# Designing a nanobody against Naegleria enhancer of rudimentary homolog

The target, enhancer of rudimentary homolog from Naegleria: MSKGHSILLVQFEKSAQSRTYFDYESVSEMADGVCKLFERSLKKINSSKSKVQYSVADLHDWIDRLTDITCLTFKDAAYIPHDRDWIKKTVYNHLKKTVEKANKSNNNNN

The starting nanobody: QVQLVESGGGLVQAGGSLRLSCAASGFISNIIITHWYRQAPGKEREWVAAITTRSGYTHYADSVKGRFTISRDNAKNTVYLQMNSLKPEDTAVYYCNVLRLTSRPPGEQYWGQGTQVTVSA

Co-folded model of the target and the binder:
């Protein structure tokens, strides 16, 4: 269920020529991909930093500003479309898991 | 604005092989997924296999897994279905379908007219 090959369809600008897509082997990799797209946009504005800082709210606001975003996940013989709200939730859950893993690793090193 | 032409169907004995082709023409630059479907007389159309254009990721229905192979020649904009160890149950009209990325989310689907595959006992 969470293993479905995923295709992220994104239209960055009003122009249809800005519409493109990205392939991911899983929903988890797609969620990471969305974060990385946002991080690249932040690095373009703030190139002096090696590490970008942002809140989930910043990420969700950026997703809301995209002209379109849709994720197709393969399940039960079809690619099933998922909307912007599903993607925002999925990316939130991905970030939450990533922070939980980092906290456990830091605690183990102590 | 996308035309799909299936070919390679025919009559074959059980245990034999066929290779189907789906050639795409027209505005093909943003085709993102190609599927094969089939429909036997009196039955609903069933999905057979899929391939993604950019990554070449493949999916198969359980009924054909291990016997059929989907592949893509990007230079020719052609998707193939290699069908081995054919059974009478594989008898159907085979259709290709593509999803093309357009300005209309999530995209537009296009169908070919189909090619007949008949497997005799």
């Amino acid at each position: 269920m969470s293993k479905g090959h995923s295709i992220l369809l994104v239209q960055f600008e009003k122009s249809a020529q800005s519409r493109t897509y990205f392939d991911y082997e899983s929903v988890s990799e797609m969620a990471d991909g969305v974060c990385k797209l946002f991080e690249r946009s932040l690095k373009k504005i703030n190139s002096s930093k090696s590490k970008v800082q942002y809140s989930v709210a910043d990420l969700h606001d950026w997703i809301d500003r995209l002209t379109d975003i849709t994720c197709l996940t393969f399940k039960d013989a079809a690619y099933i479309p998922h909307d912007r709200d599903w993607i925002k939730k999925t990316v939130y859950n991905h970030l939450k898991k990533t922070v939980e893993k980092a906290n456990k690793s830091n605690n183990n090193n102590n | 604005q996308v035309q799909l032409v299936e070919s390679g169907g025919g009559l074959v004995q059980a245990g034999g092989s066929l290779r189907l082709s789906c050639a795409a023409s027209g505005f093909i630059s943003n085709i993102i997924i190609t599927h094969w479907y089939r429909q036997a007389p009196g039955k609903e159309r069933e999905w057979v296999a899929a391939i993604t254009t950019r990554s070449g990721y493949t999916h198969y229905a359980d009924s054909v897994k291990g016997r059929f192979t989907i592949s893509r020649d990007n230079a020719k904009n052609t998707v193939y279905l290699q069908m081995n160890s054919l059974k009478p149950e594989d008898t159907a009209v085979y259709y290709c379908n593509v999803l093309r990325l357009t300005s209309r989310p999530p995209g537009e689907q296009y169908w070919g007219q189909g090619t007949q595959v008949t497997v005799s006992a």

The site consists mostly of target strands carrying Ile7, Leu9, Arg19 to Asp23 and Asp68 to Tyr79, with Met1, His5 and Glu25 in loops. All structures and binding effects here are computed, not measured. Numbering is sequential along each chain, without an antibody scheme. Edits are always to the binder, and each variant is made from, and compared with, the best design so far.

## The binding loops across the strands

What does Ile33Val + Leu99Phe + Pro106Ile do? Ile33 in CDR1 rests against target Ile7 and Tyr79. In CDR3, Leu99 grazes target Leu72, and Pro106 brushes Leu9, Arg19, Thr70 and Leu72. The modelled interface deteriorates. Phe99 sits more firmly on Leu72, but Val33 keeps only Tyr79 and Ile106 finds no lasting partner. No single edit can be blamed.

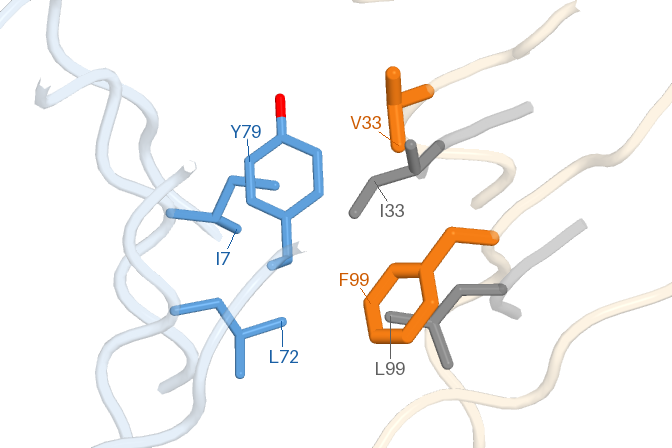
Ile33Val and Leu99Phe near target Ile7, Leu72 and Tyr79, with old side chains gray, new ones orange and target residues blue. Throughout, dashed lines are the polar contacts of just the one model drawn; the text follows the consensus of the predictions, so the two can differ.

How about Tyr57Lys + Ser103Glu + Pro105Phe? Tyr57 in CDR2 lies against target His5 and Glu25. In CDR3, Ser103 skims target Gln11, Ala16 and Arg19, while Pro105 meets Arg19 and Asp68. This variant is superior by the score, and all three edits are carried forward. Lys57 forms a salt bridge with Glu25, Glu103 only grazes Arg19, and Phe105 adds target Leu9, Val10, Ile69 and Thr70. Either charge pairing or wider packing could be responsible.

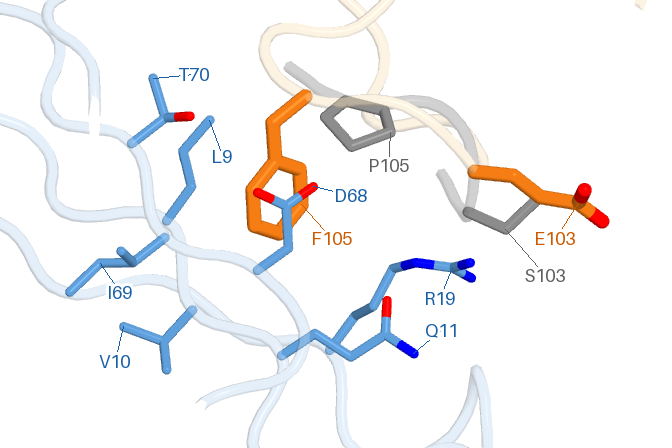
Pro105Phe and Ser103Glu near target Leu9, Arg19 and Asp68.

What follows from Lys57Arg + His59Glu + Phe105Val? Lys57 holds that salt bridge and Phe105 that broad patch, while His59 in CDR2 touches target Phe74 and hydrogen-bonds to Tyr79. The modelled interface deteriorates sharply. Arg57 lacks the salt bridge, Glu59 touches only target Met1, and Val105 only Thr70. An acid near target Glu25 may be unwelcome, but the effects cannot be separated.

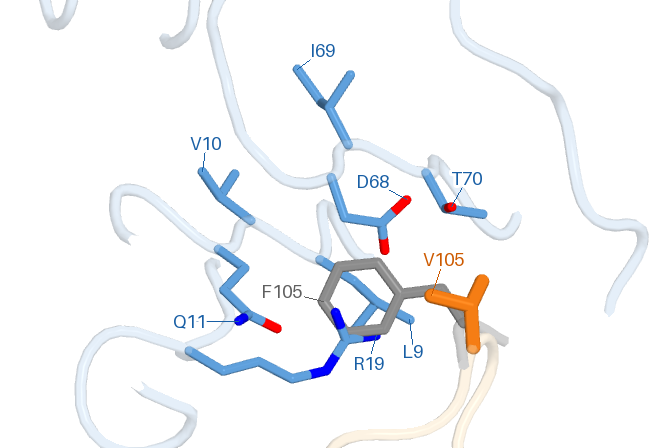
Phe105Val near target Leu9, Arg19, Asp68 and Thr70.

What happens with Arg54Ile alone? Arg54 in CDR2 lies against target Tyr21 and hydrogen-bonds to its backbone and to Thr20. The score places this variant far lower. Ile54 still touches Tyr21 and bonds to it through its own backbone, but the Thr20 bond is gone. A hydrocarbon side chain apparently cannot replace arginine's hydrogen-bonding tip.

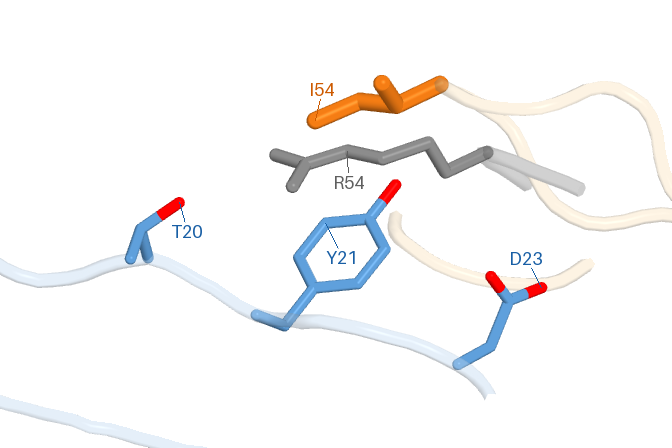
Arg54Ile beside target Thr20, Tyr21 and Asp23.

Where does Thr52Ile + Glu103Gly + Phe105Val lead? Thr52 in CDR2 touches target Tyr79, Glu103 brushes Arg19, and Phe105 covers the patch around Leu9 and Asp68. The result is inferior by the score. Ile52 adds target His5 and Asp23, Gly103 still brushes Arg19, and Val105 meets only Thr70. A greasy group beside Asp23 or a looser CDR3 might contribute, though neither is isolated.

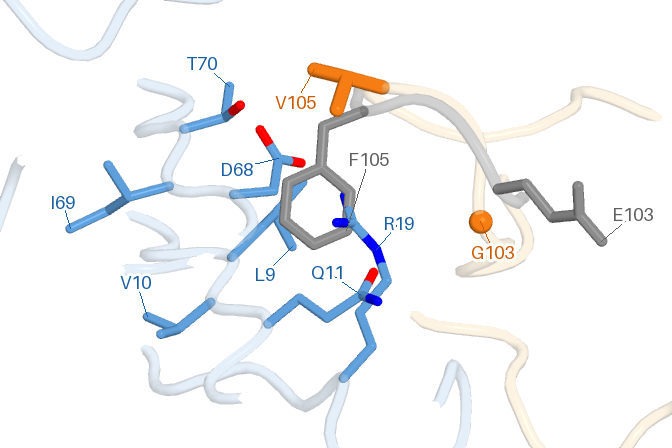
Phe105Val and Glu103Gly near target Gln11, Arg19 and Thr70.

What comes of Gly107Ala, at a CDR3 residue with no lasting target contact? The modelled interface improves, and the edit joins the best design so far. Ala107 only grazes target Leu9, but other contacts shift: binder Ile32 gains target Ile7, binder His35 gains target Phe74 and a hydrogen bond to Tyr79, and binder Ile33 leaves Ile7 and Tyr79. Alanine restricts the backbone more than glycine, so it may steady the loop.

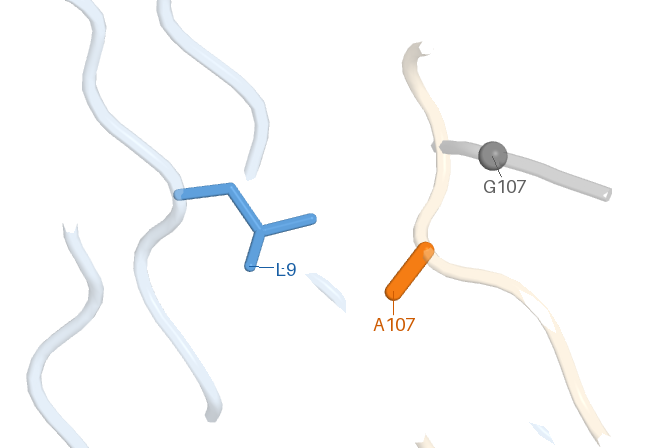
Gly107Ala beside target Leu9.

## CDR3 and CDR2 around target Arg19 to Tyr21

How does Phe105Thr fare? The ring now contacts target Leu9, Val10, Arg19 and Asp68. The modelled interface holds level, and Phe105 stays. Thr105 hydrogen-bonds to Arg19 and Asp68 and touches Thr70, so polar contacts may stand in for the lost packing.

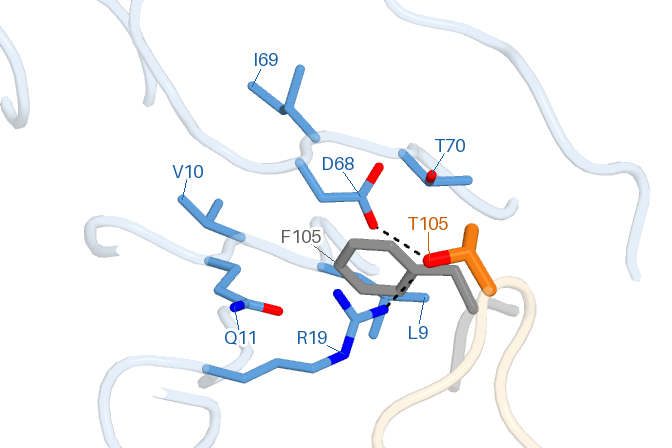
Phe105Thr near target Arg19, Asp68 and Thr70.

And Arg54Leu? Here the arginine lies along target Tyr21, with hydrogen bonds to Thr20, Tyr21 and the Tyr21 backbone. A steep deterioration follows in the model. Leu54 keeps the packing but none of the bonds, again suggesting that nonpolar contact is not enough.

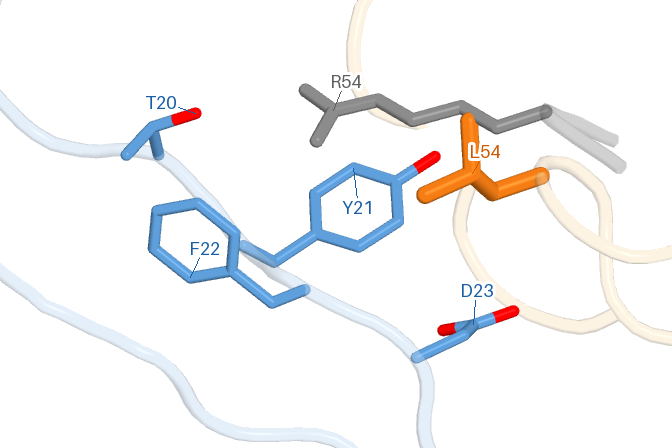
Arg54Leu beside target Thr20 and Tyr21.

What about Phe105Tyr, which adds a hydroxyl to the ring lying between target Leu9 and Asp68? The score is essentially unchanged, so the edit is not kept. Tyr105 contacts only target Thr70, which suggests that phenylalanine's wider footprint contributes little.

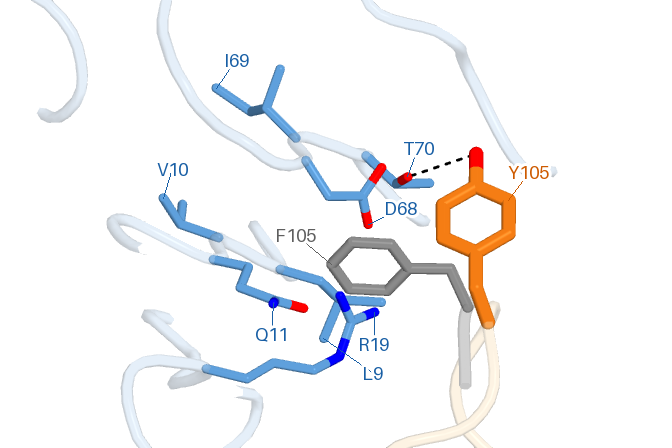
Phe105Tyr near target Leu9, Asp68 and Thr70.

What does Arg54Asn make of the bonds to target Thr20 and Tyr21? This variant is far inferior by the score. Asn54 hardly reaches Tyr21, and binder His59 loses a hydrogen bond to target Glu25. Asparagine is polar but short and neutral, so the position probably needs arginine's reach or charge as well.

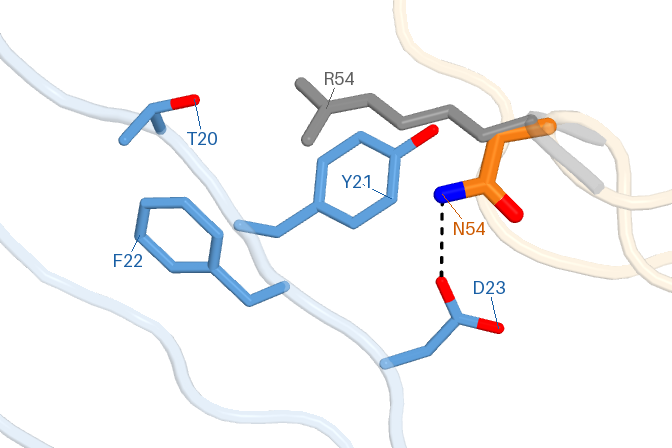
Arg54Asn beside target Thr20 and Tyr21.

What is the effect of Pro106His, where the proline lightly touches target Leu9 and Leu72? The modelled interface gets worse. His106 has no stable partner, and binder Phe105 loses target Asp68 while gaining Thr20. Proline may matter for shaping CDR3, which would also fit the earlier variant containing Ile106.

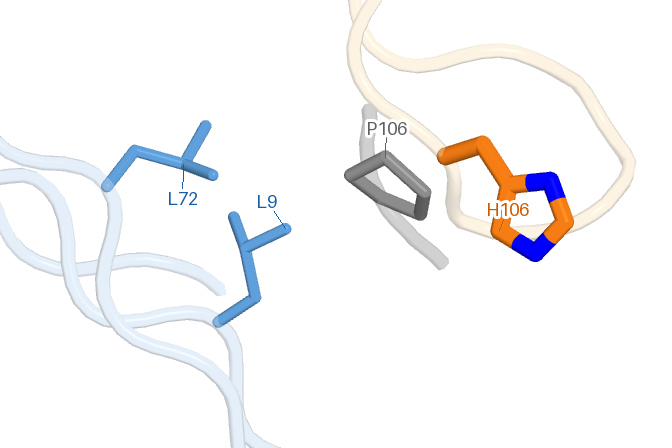
Pro106His near target Leu9 and Leu72.

## CDR1 and the polar contacts along the site

How does Ile33Leu turn out? In the best design so far, Ile33 touches target Met1. The modelled interface deteriorates greatly. Leu33 contacts target Ile7 and Tyr79 instead, while binder His35 loses its hydrogen bond to Tyr79 and binder Arg54 loses one to Tyr21. Isoleucine's branching close to the backbone may help position these neighbors.

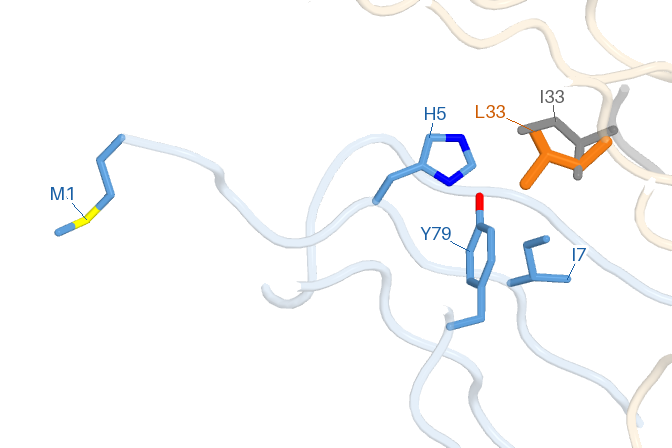
Ile33Leu near target Met1, Ile7 and Tyr79.

What does the charge reversal Arg104Asp bring? This CDR3 residue hydrogen-bonds to target Arg19 through its backbone. The score stays about the same, and Arg104 remains. Asp104 makes the same bond, which probably explains why the charge matters so little.

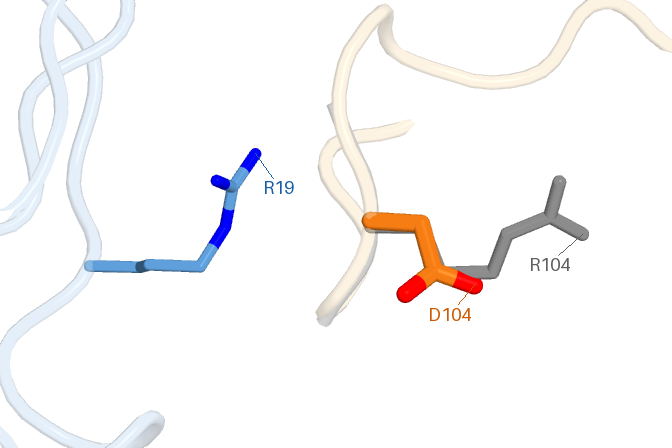
Arg104Asp beside target Arg19.

What if Lys57Tyr restores the starting residue? Lys57 currently rests against target Glu25, without a clear salt bridge. By the score, the variant is much inferior. Tyr57 also touches Glu25, so contacts alone do not explain the drop. Losing a positive charge beside the acid is a plausible cause, and it points to Lys57 as a contributor to the earlier triple edit's gain.

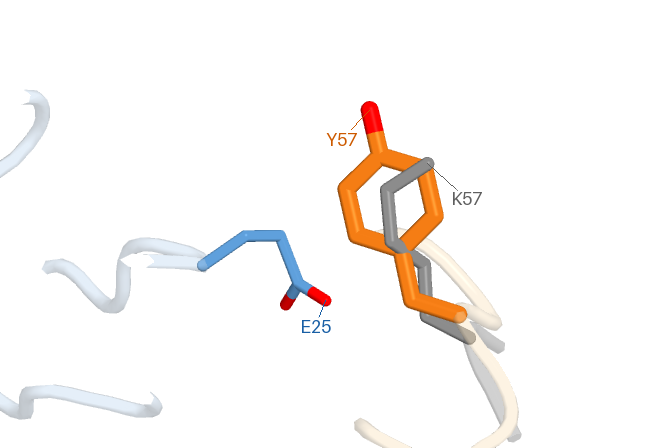
Lys57Tyr beside target Glu25.

How does Arg104Lys compare, at that same backbone link to target Arg19? The modelled interface is no better or worse, and the edit is left behind. Lys104 preserves the bond, consistent with a side chain that has little to do.

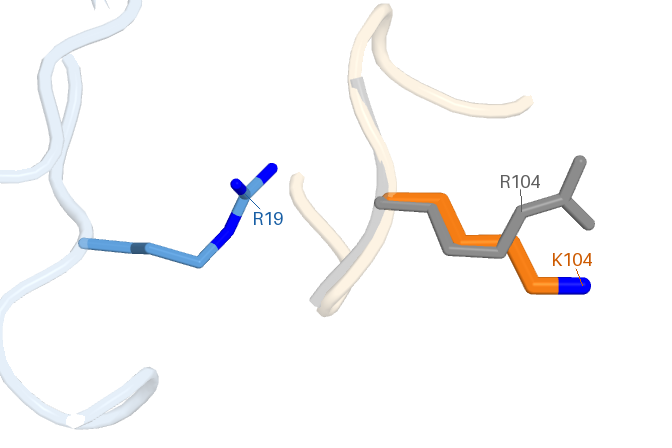
Arg104Lys beside target Arg19.

What happens when Phe105Gly removes the ring from target Leu9, Val10, Arg19 and Asp68? The variant is roughly equal by the score, so Phe105 is retained. Gly105 makes a backbone hydrogen bond to Arg19. With threonine, tyrosine and glycine all tolerated, the ring looks dispensable, and the earlier variants containing Val105 may well have suffered from their other edits.

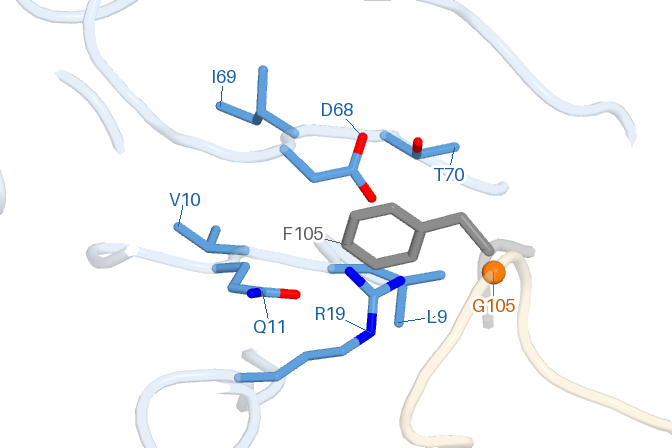
Phe105Gly near target Leu9, Val10, Arg19 and Asp68.

And Ile32Gly, where the CDR1 isoleucine nestles against target Ile7 and Tyr21? The modelled interface deteriorates severely. The binder's placement becomes too uncertain to describe new contacts. Ile32 probably acts as a hydrophobic anchor, though glycine could also loosen the loop.

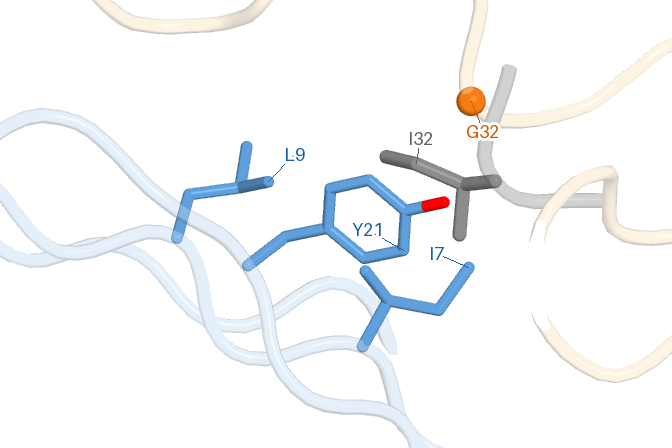
Ile32Gly near target Ile7, Leu9 and Tyr21.

## The whole interface

The best design overall carries Tyr57Lys + Ser103Glu + Pro105Phe + Gly107Ala. It is far superior to the start by the score, and its interface is predicted with confidence.

Its sequence: QVQLVESGGGLVQAGGSLRLSCAASGFISNIIITHWYRQAPGKEREWVAAITTRSGKTHYADSVKGRFTISRDNAKNTVYLQMNSLKPEDTAVYYCNVLRLTERFPAEQYWGQGTQVTVSA

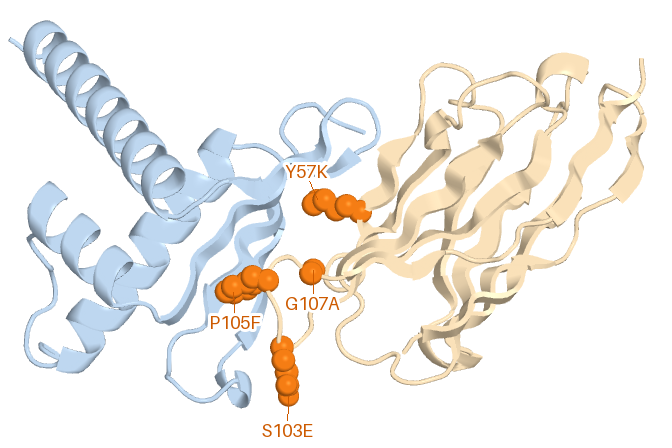
The final complex, with the target pale blue, the binder pale orange and side chains that differ from the start as orange spheres.

The predictions favor a binder with hydrophobic Ile32 against target Ile7 and Tyr21, isoleucine at 33, a long, hydrogen-bonding Arg54 at target Thr20 and Tyr21, and positively charged Lys57 beside target Glu25. In CDR3 they favor Pro106 and Ala107, probably for loop shape. Binder residues 102 and 104 hold target Arg19 through their backbones, and the side chains at 104 and 105 have considerable freedom. Binder His35, Tyr37 and Trp47 cover the target's Phe74, Ala77 and Tyr79 region, though none was edited.

The changes predicted to be most harmful on their own are glycine at 32, leucine at 33, a nonpolar or short side chain at 54, and tyrosine at 57. Histidine at 106 is also best avoided.